Interviewer: The target is a DUF3717 domain-containing protein from Burkholderia, possibly just one domain of it, and the binder is a nanobody of 119 residues.

Target sequence: MSTSGAERHTYTITEVEQSINFWRSRDDAADGAALRGPARSLADVYGLMIYEDAEVVYAVKLKPDQREALDKALATLHPNAG

Starting binder: QVKLQESGGGLVQPGGSLRLSCASSVPLSILEIAGWYRQAPGKQRELVAGIISSGETKYADSVKGRFTISRDDAKNTVFLQMNSLTTEDTAVYYCNAVSFGIGIPEEYWGQGTQVTVSS

Co-folded model of the target and the binder:
Amino acid sequence: MSTSGAERHTYTITEVEQSINFWRSRDDAADGAALRGPARSLADVYGLMIYEDAEVVYAVKLKPDQREALDKALATLHPNAG
Amino acid sequence: QVKLQESGGGLVQPGGSLRLSCASSVPLSILEIAGWYRQAPGKQRELVAGIISSGETKYADSVKGRFTISRDDAKNTVFLQMNSLTTEDTAVYYCNAVSFGIGIPEEYWGQGTQVTVSS
């Protein structure tokens, strides 16, 4: 699957939250453990959005691994999104 | 169930200092976001300081340079060091945290601690 033809410009805080839960649910870590991997990286995005009172974040402000993590999660969660 | 308990509030003179503590019933490593909010009489609750799991901090403009948020994982406690206090800092201070539970983030609040800056 290619994401180059459907590049995102923004992500909502709800989409960031959904992506965190997507990656967390696929992690074998014990219940109650600290987030790791993509979920932990996206939790930083979520936290900064909360403190900035931001409803959206622009893709250009994200690290490449954060954008890739969001795009993969959202493509999986919303395969026919429109 | 996460529980947050504030302490360290009280009466202090202008120019003085206080250190607020927020004790967590769970290890801080599972709280992705922790912070302090305050509410003065007749005003809306506002962010004072926040710290995310990476250690990055955010401060309200009105407290920048005077307040410092920190966390101590060994004590399961988040601190707010408040220096150079003015009467405009008088408020109830609330500890806040967010943890990602199953399927949604869970937000937790303490009961609040009163800070009064008065001569």

Where do they meet?

Designer: On a mostly helical surface of the target, spanning E17 to R24 and R40 to E52, plus a loop from D31 to L35. Numbering runs sequentially along each chain, with no antibody scheme. Every structure and outcome here is computed, and none is measured.

Interviewer: The first variant combines I52L, P105I and E107K. In the binder's CDR2, I52 rests against target D44, G47, L48 and Y51. In CDR3, P105 meets target E17 and Y46, while E107 has no steady contact. How does it bind compared with the start?

Designer: More tightly, by prediction, so it becomes the working design. L52 keeps the same neighbours, I105 additionally reaches target I20 and N21, and K107 grazes the surface. Broader helix coverage may help, though no edit is isolated.

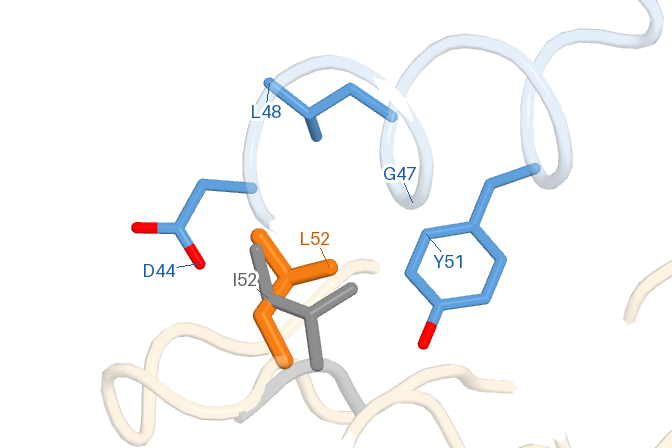
I52L, with the old side chain gray, the new one orange, and target D44, G47, L48 and Y51 blue. In every panel, a dashed line is a polar contact in that particular model; the description keeps to bonds found in a majority of the models.

Interviewer: Next come K58H, F100E, G103R and I105F. Binder K58 forms a salt bridge with target E52, and F100 sits among target I20, L35, A43 and Y46. G103 and I105 both adjoin target N21. Should I worry about binding?

Designer: Yes, it is predicted to worsen greatly, and no reliable pose emerges. Putting a charge into a hydrophobic patch is a plausible cause, as is losing the salt bridge.

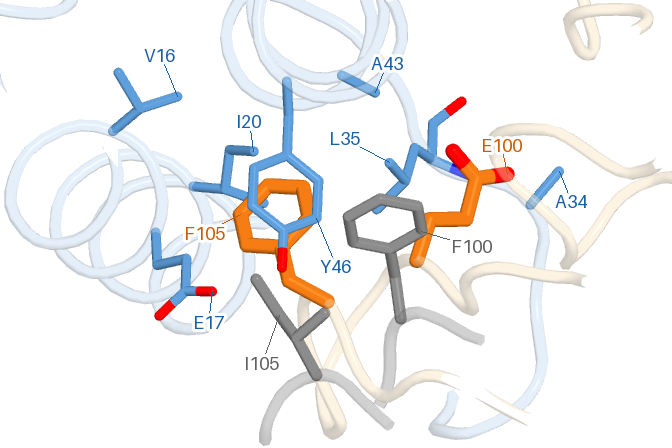
I105F and F100E laid onto the earlier pose, near target E17, I20, L35 and Y46.

Interviewer: Binder I104 makes a backbone hydrogen bond to target N21. What is the predicted effect of I104F?

Designer: Negligible. F104 only brushes that asparagine, so the ring seems to add little. The working design stays.

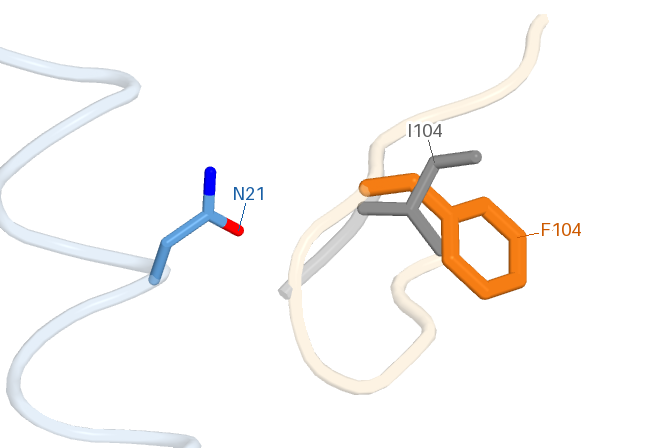
I104F beside target N21.

Interviewer: Binder I102 leans on target D31. Can you help me understand how I102P affects recognition?

Designer: Predicted recognition suffers. P102 scarcely reaches the aspartate, and proline may also restrict the shape of CDR3 while removing a backbone hydrogen-bond donor.

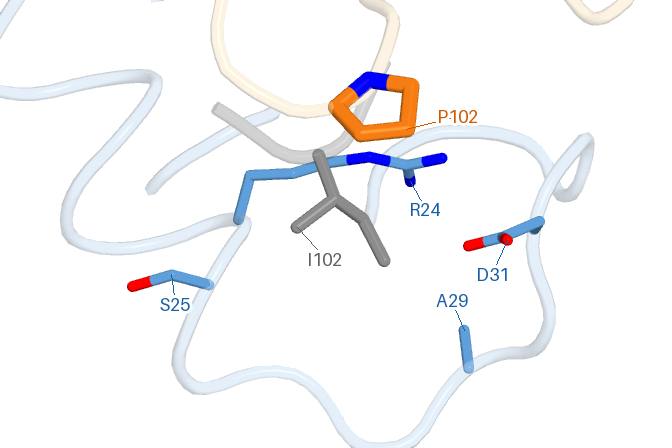
I102P near target R24, S25, A29 and D31.

Interviewer: Take I33E, G50S and S54T. In CDR1, I33 lies against target Y46, G47 and Y51. In CDR2, G50 grazes target Y51, and S54 grazes target R40 and D44. Should this variant bind worse?

Designer: Yes, far worse in the prediction, with no dependable placement. Glutamate probably suits that aromatic surface poorly, and serine may crowd the space that glycine leaves open.

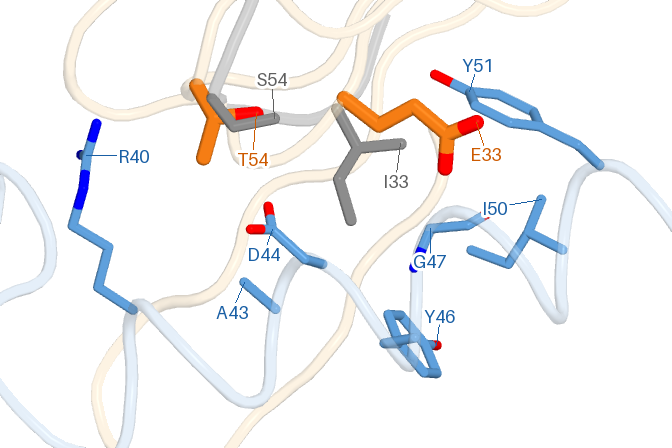
I33E and S54T laid onto the earlier pose, near target R40, D44, Y46 and Y51.

Interviewer: How does a variant with S29M, G103S and I105V compare? Binder S29 and G103 lightly touch target A34 and N21 respectively, and I105 covers target E17, I20, N21 and Y46.

Designer: It is expected to bind more weakly. M29 settles against target A34 and S103 stays peripheral, but V105 loses target I20 and N21. That shorter reach may outweigh the methionine's gain.

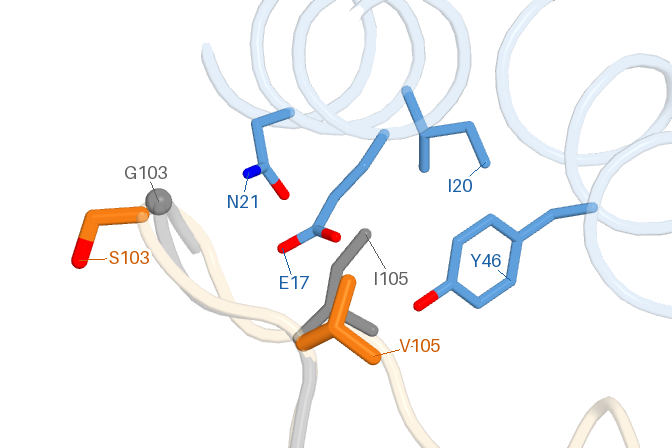
I105V and G103S with target E17, I20, N21 and Y46.

Interviewer: Now G50N alone, at the binder glycine that skims target Y51. Could that wreck binding?

Designer: Yes, a large loss is predicted, without a trustworthy pose. Here a single edit is responsible. I infer that the target tyrosine needs the room left by glycine, although the binder's own backbone may also depend on it.

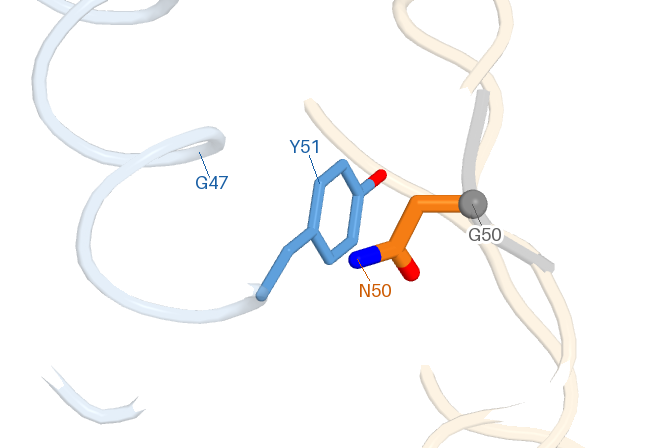
G50N laid onto the earlier pose, beside target G47 and Y51.

Interviewer: Binder A34, in CDR1, makes a backbone hydrogen bond to target Y51. A verdict on the prediction on A34L?

Designer: Improvement. It joins the working design. L34 keeps that bond, while binder E56 gains contact with target L48, and binder I102 with target R24. The leucine adds no contact itself, so it may act by adjusting the loops.

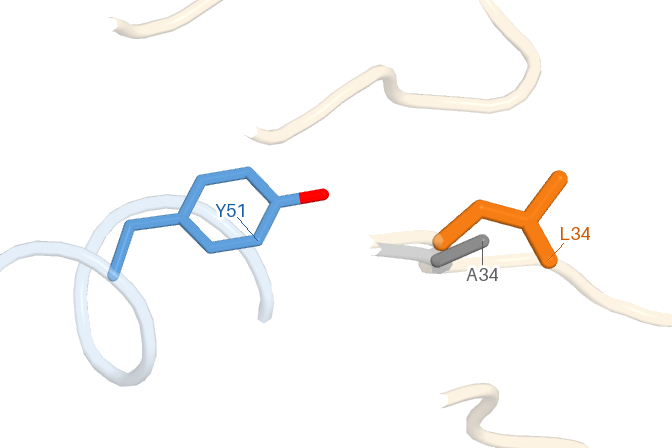
A34L beside target Y51.

Interviewer: Binder G101 sits at the fringe of target N21, R24 and D31. What does G101R do to recognition?

Designer: It looks essentially the same in the model, so the edit is left behind. R101 just brushes target N21. Binder I102 picks up target S25 while binder F100 loses its backbone bond to target R24, and these may cancel.

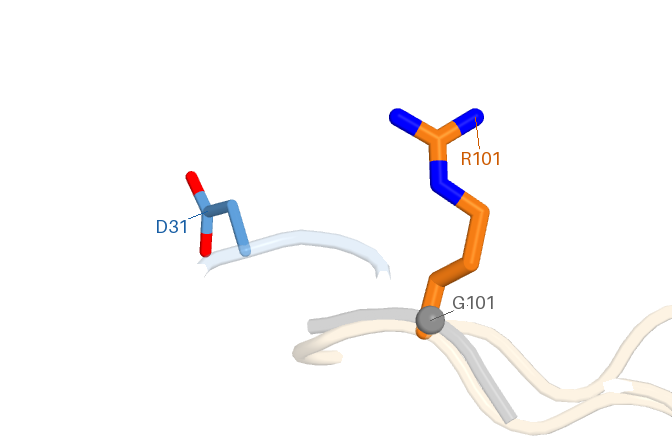
G101R near target D31.

Interviewer: Consider E56V, F100W, I102V and I104F. Binder E56 touches target L48, F100 occupies the hydrophobic patch, I102 contacts target R24 and D31, and I104 grazes target N21. In deciding what to keep, should I expect weaker binding?

Designer: No, it is predicted to bind better, and all four carry forward. W100 holds target I20, L35 and Y46, adds packing against target R24 and hydrogen-bonds to target N21. Binder S53 and S54 gain bonds to target R40 and D44 respectively. The other new side chains contact little, so tryptophan, a large ring with a donor, is the likeliest contributor, though unproven.

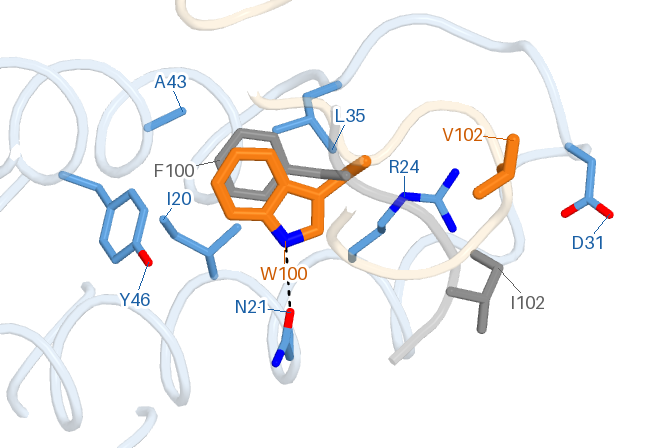
F100W and I102V among target I20, N21, R24, D31, L35 and Y46.

Interviewer: Binder L34 and I51 both make backbone bonds to target Y51, and V56 skims target L48. How does binding compare after L34I, I51L and V56H?

Designer: It is computed to be much weaker. Both bonds survive and H56 rests on target L48, but binder E32 loses target A43, and W100 its packing against target R24. These small shifts hardly explain so large a drop.

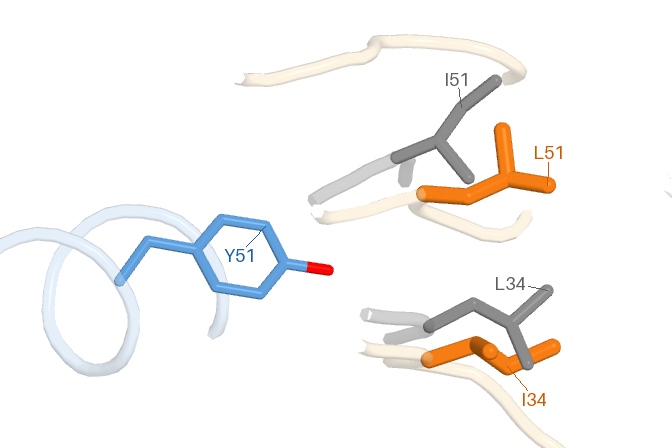
L34I and I51L around target Y51.

Interviewer: Should I be uneasy about I33Y, G50I and G101E? Binder I33 and G50 adjoin target Y51, and G101 now shares a backbone-to-backbone hydrogen bond with target G32.

Designer: Yes, predicted binding falls sharply, and the pose is uncertain. Filling position 50 again could be enough, and tyrosine at 33 may add crowding.

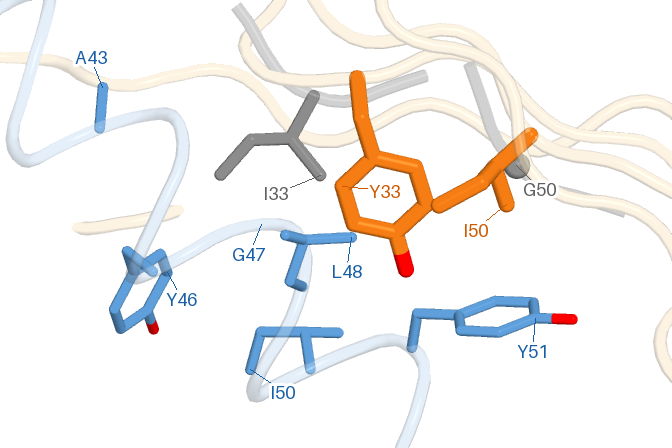
I33Y and G50I near target Y46, G47, I50 and Y51.

Interviewer: Next are E32R, V56I and I105V. Binder E32 lies on target L35 and A43, V56 skims target L48, and I105 now meets target E17 and Y46. The prediction?

Designer: Decline. R32 keeps target L35 but brings a positive charge near target R40, and binder S53 loses its bond to that arginine. The other two positions change little in contacts, so repulsion is a reasonable suspect.

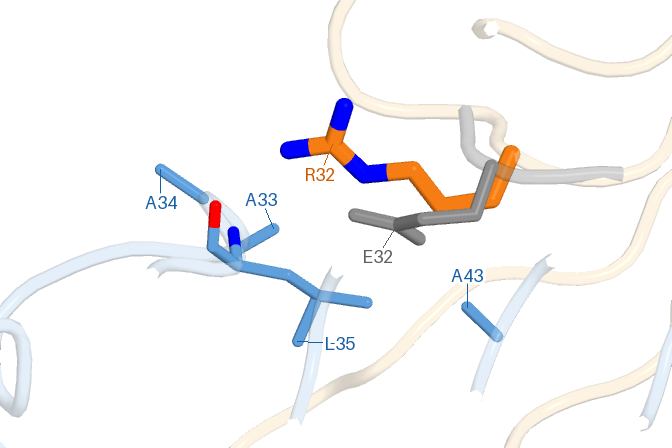
E32R beside target A33, A34, L35 and A43.

Interviewer: Binder L52 nestles among target D44, G47, L48 and Y51. How does recognition respond to L52Y?

Designer: It suffers badly in the prediction, which finds no convincing pose. Isoleucine and leucine both fit here, so tyrosine is probably too bulky this close to the helix.

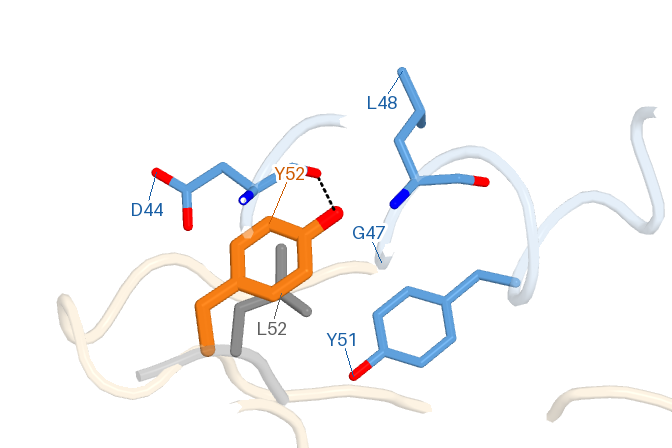
L52Y against target D44, G47, L48 and Y51.

Interviewer: S29N, E32W and I33P all fall in CDR1. S29 grazes target A34, E32 meets target L35 and A43, and I33 covers target Y46, G47 and Y51. Should this bind worse than the working design?

Designer: Yes, it is predicted to. N29 meets target A33, W32 adds target I20, and P33 adds target I50. However, binder W100 loses target L35 and its hydrogen bond to target N21, suggesting that the two tryptophans compete for one patch.

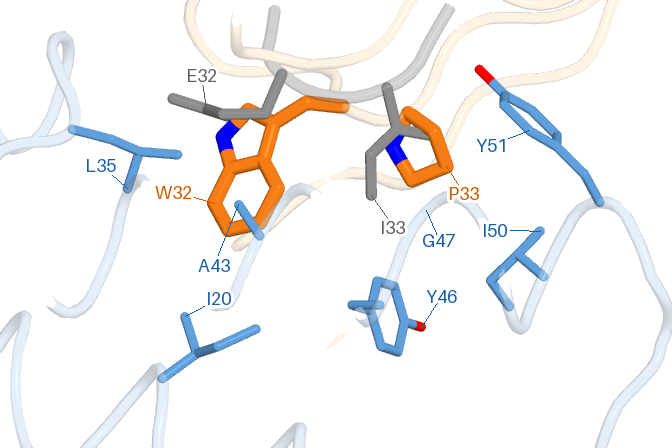
I33P and E32W with target I20, L35, A43, Y46, I50 and Y51.

Interviewer: Describe binding with E32Y, W100H and G101M. Binder E32 and W100 share target L35, W100 also engages target I20, N21, R24 and Y46, and G101 bonds to target G32.

Designer: The model has it far weaker. Y32 and H100 retain only target L35, and M101 has no lasting contact. Histidine is probably too small and polar to replace tryptophan, although the other edits may share the blame.

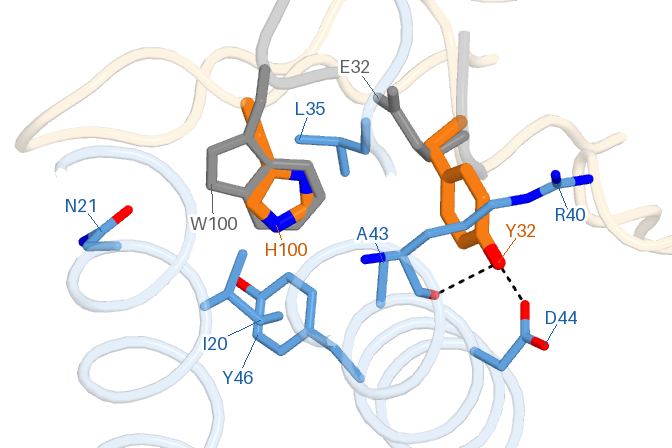
W100H and E32Y near target I20, N21, L35, A43 and Y46.

Interviewer: Is there cause for concern with E32D, L34F, G50A and G101A? Binder E32 touches target L35 and A43, L34 and G50 border target Y51, and G101 bonds to target G32.

Designer: Yes, binding is expected to be much worse, with no credible pose. Even alanine may be too large at position 50, but four simultaneous edits leave the cause open.

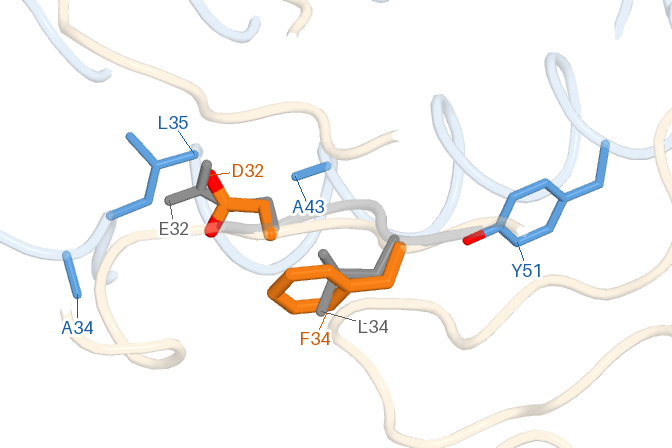
E32D and L34F laid onto the earlier pose, near target A34, L35, A43 and Y51.

Interviewer: Now G50W, S53R, K58Y and W100T. Binder G50 adjoins target Y51, S53 bonds to target R40, K58 pairs with target E52, and W100 fills the hydrophobic patch. A verdict on the predicted consequence?

Designer: Collapse. There is no reliable pose to inspect. Adding bulk at 50 and removing the ring at 100 are both plausible causes.

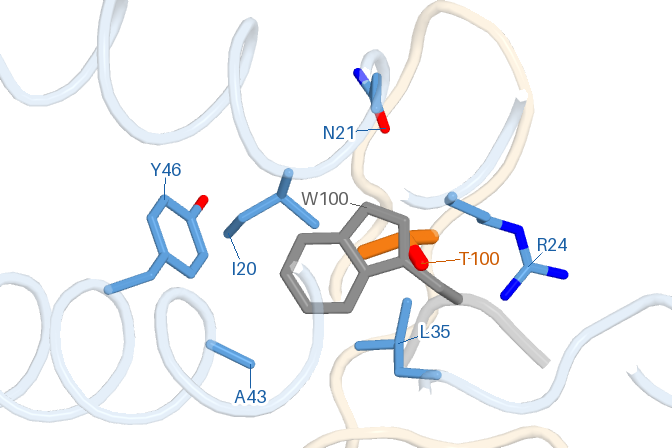
W100T among target I20, N21, R24, L35, A43 and Y46.

Interviewer: I wonder how I51K, G101A and I105T affect recognition. Binder I51 and G101 make backbone bonds to target Y51 and G32 respectively, and I105 rests on target E17 and Y46.

Designer: Predicted recognition improves, and this becomes the working design. K51 preserves its backbone bond. A101 keeps its own, nestles against target G32 and adds a backbone bond to target R24. T105 hydrogen-bonds to target E17 and N21. A few contacts elsewhere lapse, but the new polar network may more than compensate. Threonine offers a hydroxyl that the similarly sized valine lacks, though no single edit can take the credit.

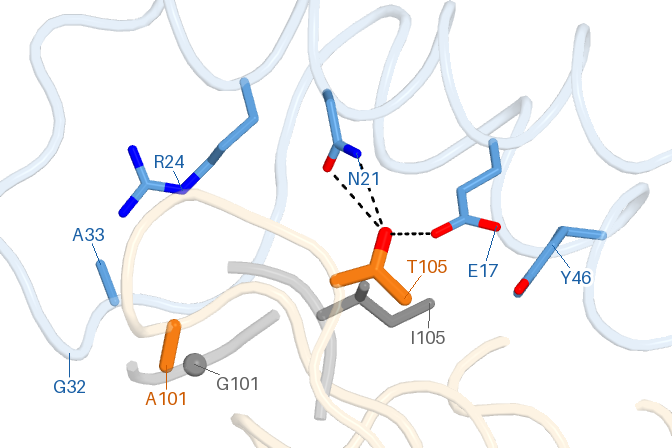
G101A and I105T with target E17, N21, R24, G32 and Y46.

Interviewer: Which design is best overall?

Designer: That one, predicted to bind far better than the start. It carries A34L, I51K, I52L, E56V, F100W, G101A, I102V, I104F, P105T and E107K.

Final binder: QVKLQESGGGLVQPGGSLRLSCASSVPLSILEILGWYRQAPGKQRELVAGKLSSGVTKYADSVKGRFTISRDDAKNTVFLQMNSLTTEDTAVYYCNAVSWAVGFTEKYWGQGTQVTVSS

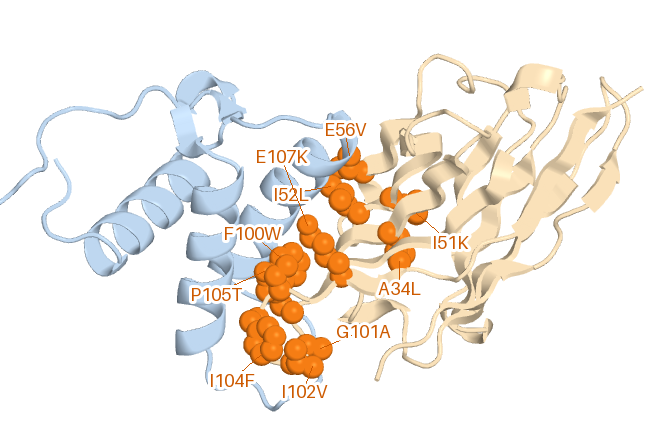
The final complex, with the target pale blue, the binder pale orange and side chains that differ from the start as orange spheres.

Interviewer: So what does this target want from a binder?

Designer: The predictions favor two anchoring regions. One surrounds target G47 and Y51, where binder I33, L52 and framework L47 supply aliphatic packing, K58 lies along the tyrosine, and positions 34 and 51 bond to it through their backbones. Leucine is favored over alanine at 34, and glycine at 50, where every variant with a replacement fares far worse.

The other is built by CDR3. It favors a large aromatic at 100, with tryptophan covering target I20, L35, A43 and Y46 while bonding to target N21. Beside it, the best design has a small alanine at 101 against the target loop and a hydrogen-bonding threonine at 105.

The clearest things to avoid are a side chain at binder position 50, tyrosine at 52 and proline at 102. With less certainty, because those edits come in groups, the predictions also disfavor small or charged residues at 100, replacing I33, and positive or bulky residues at 32.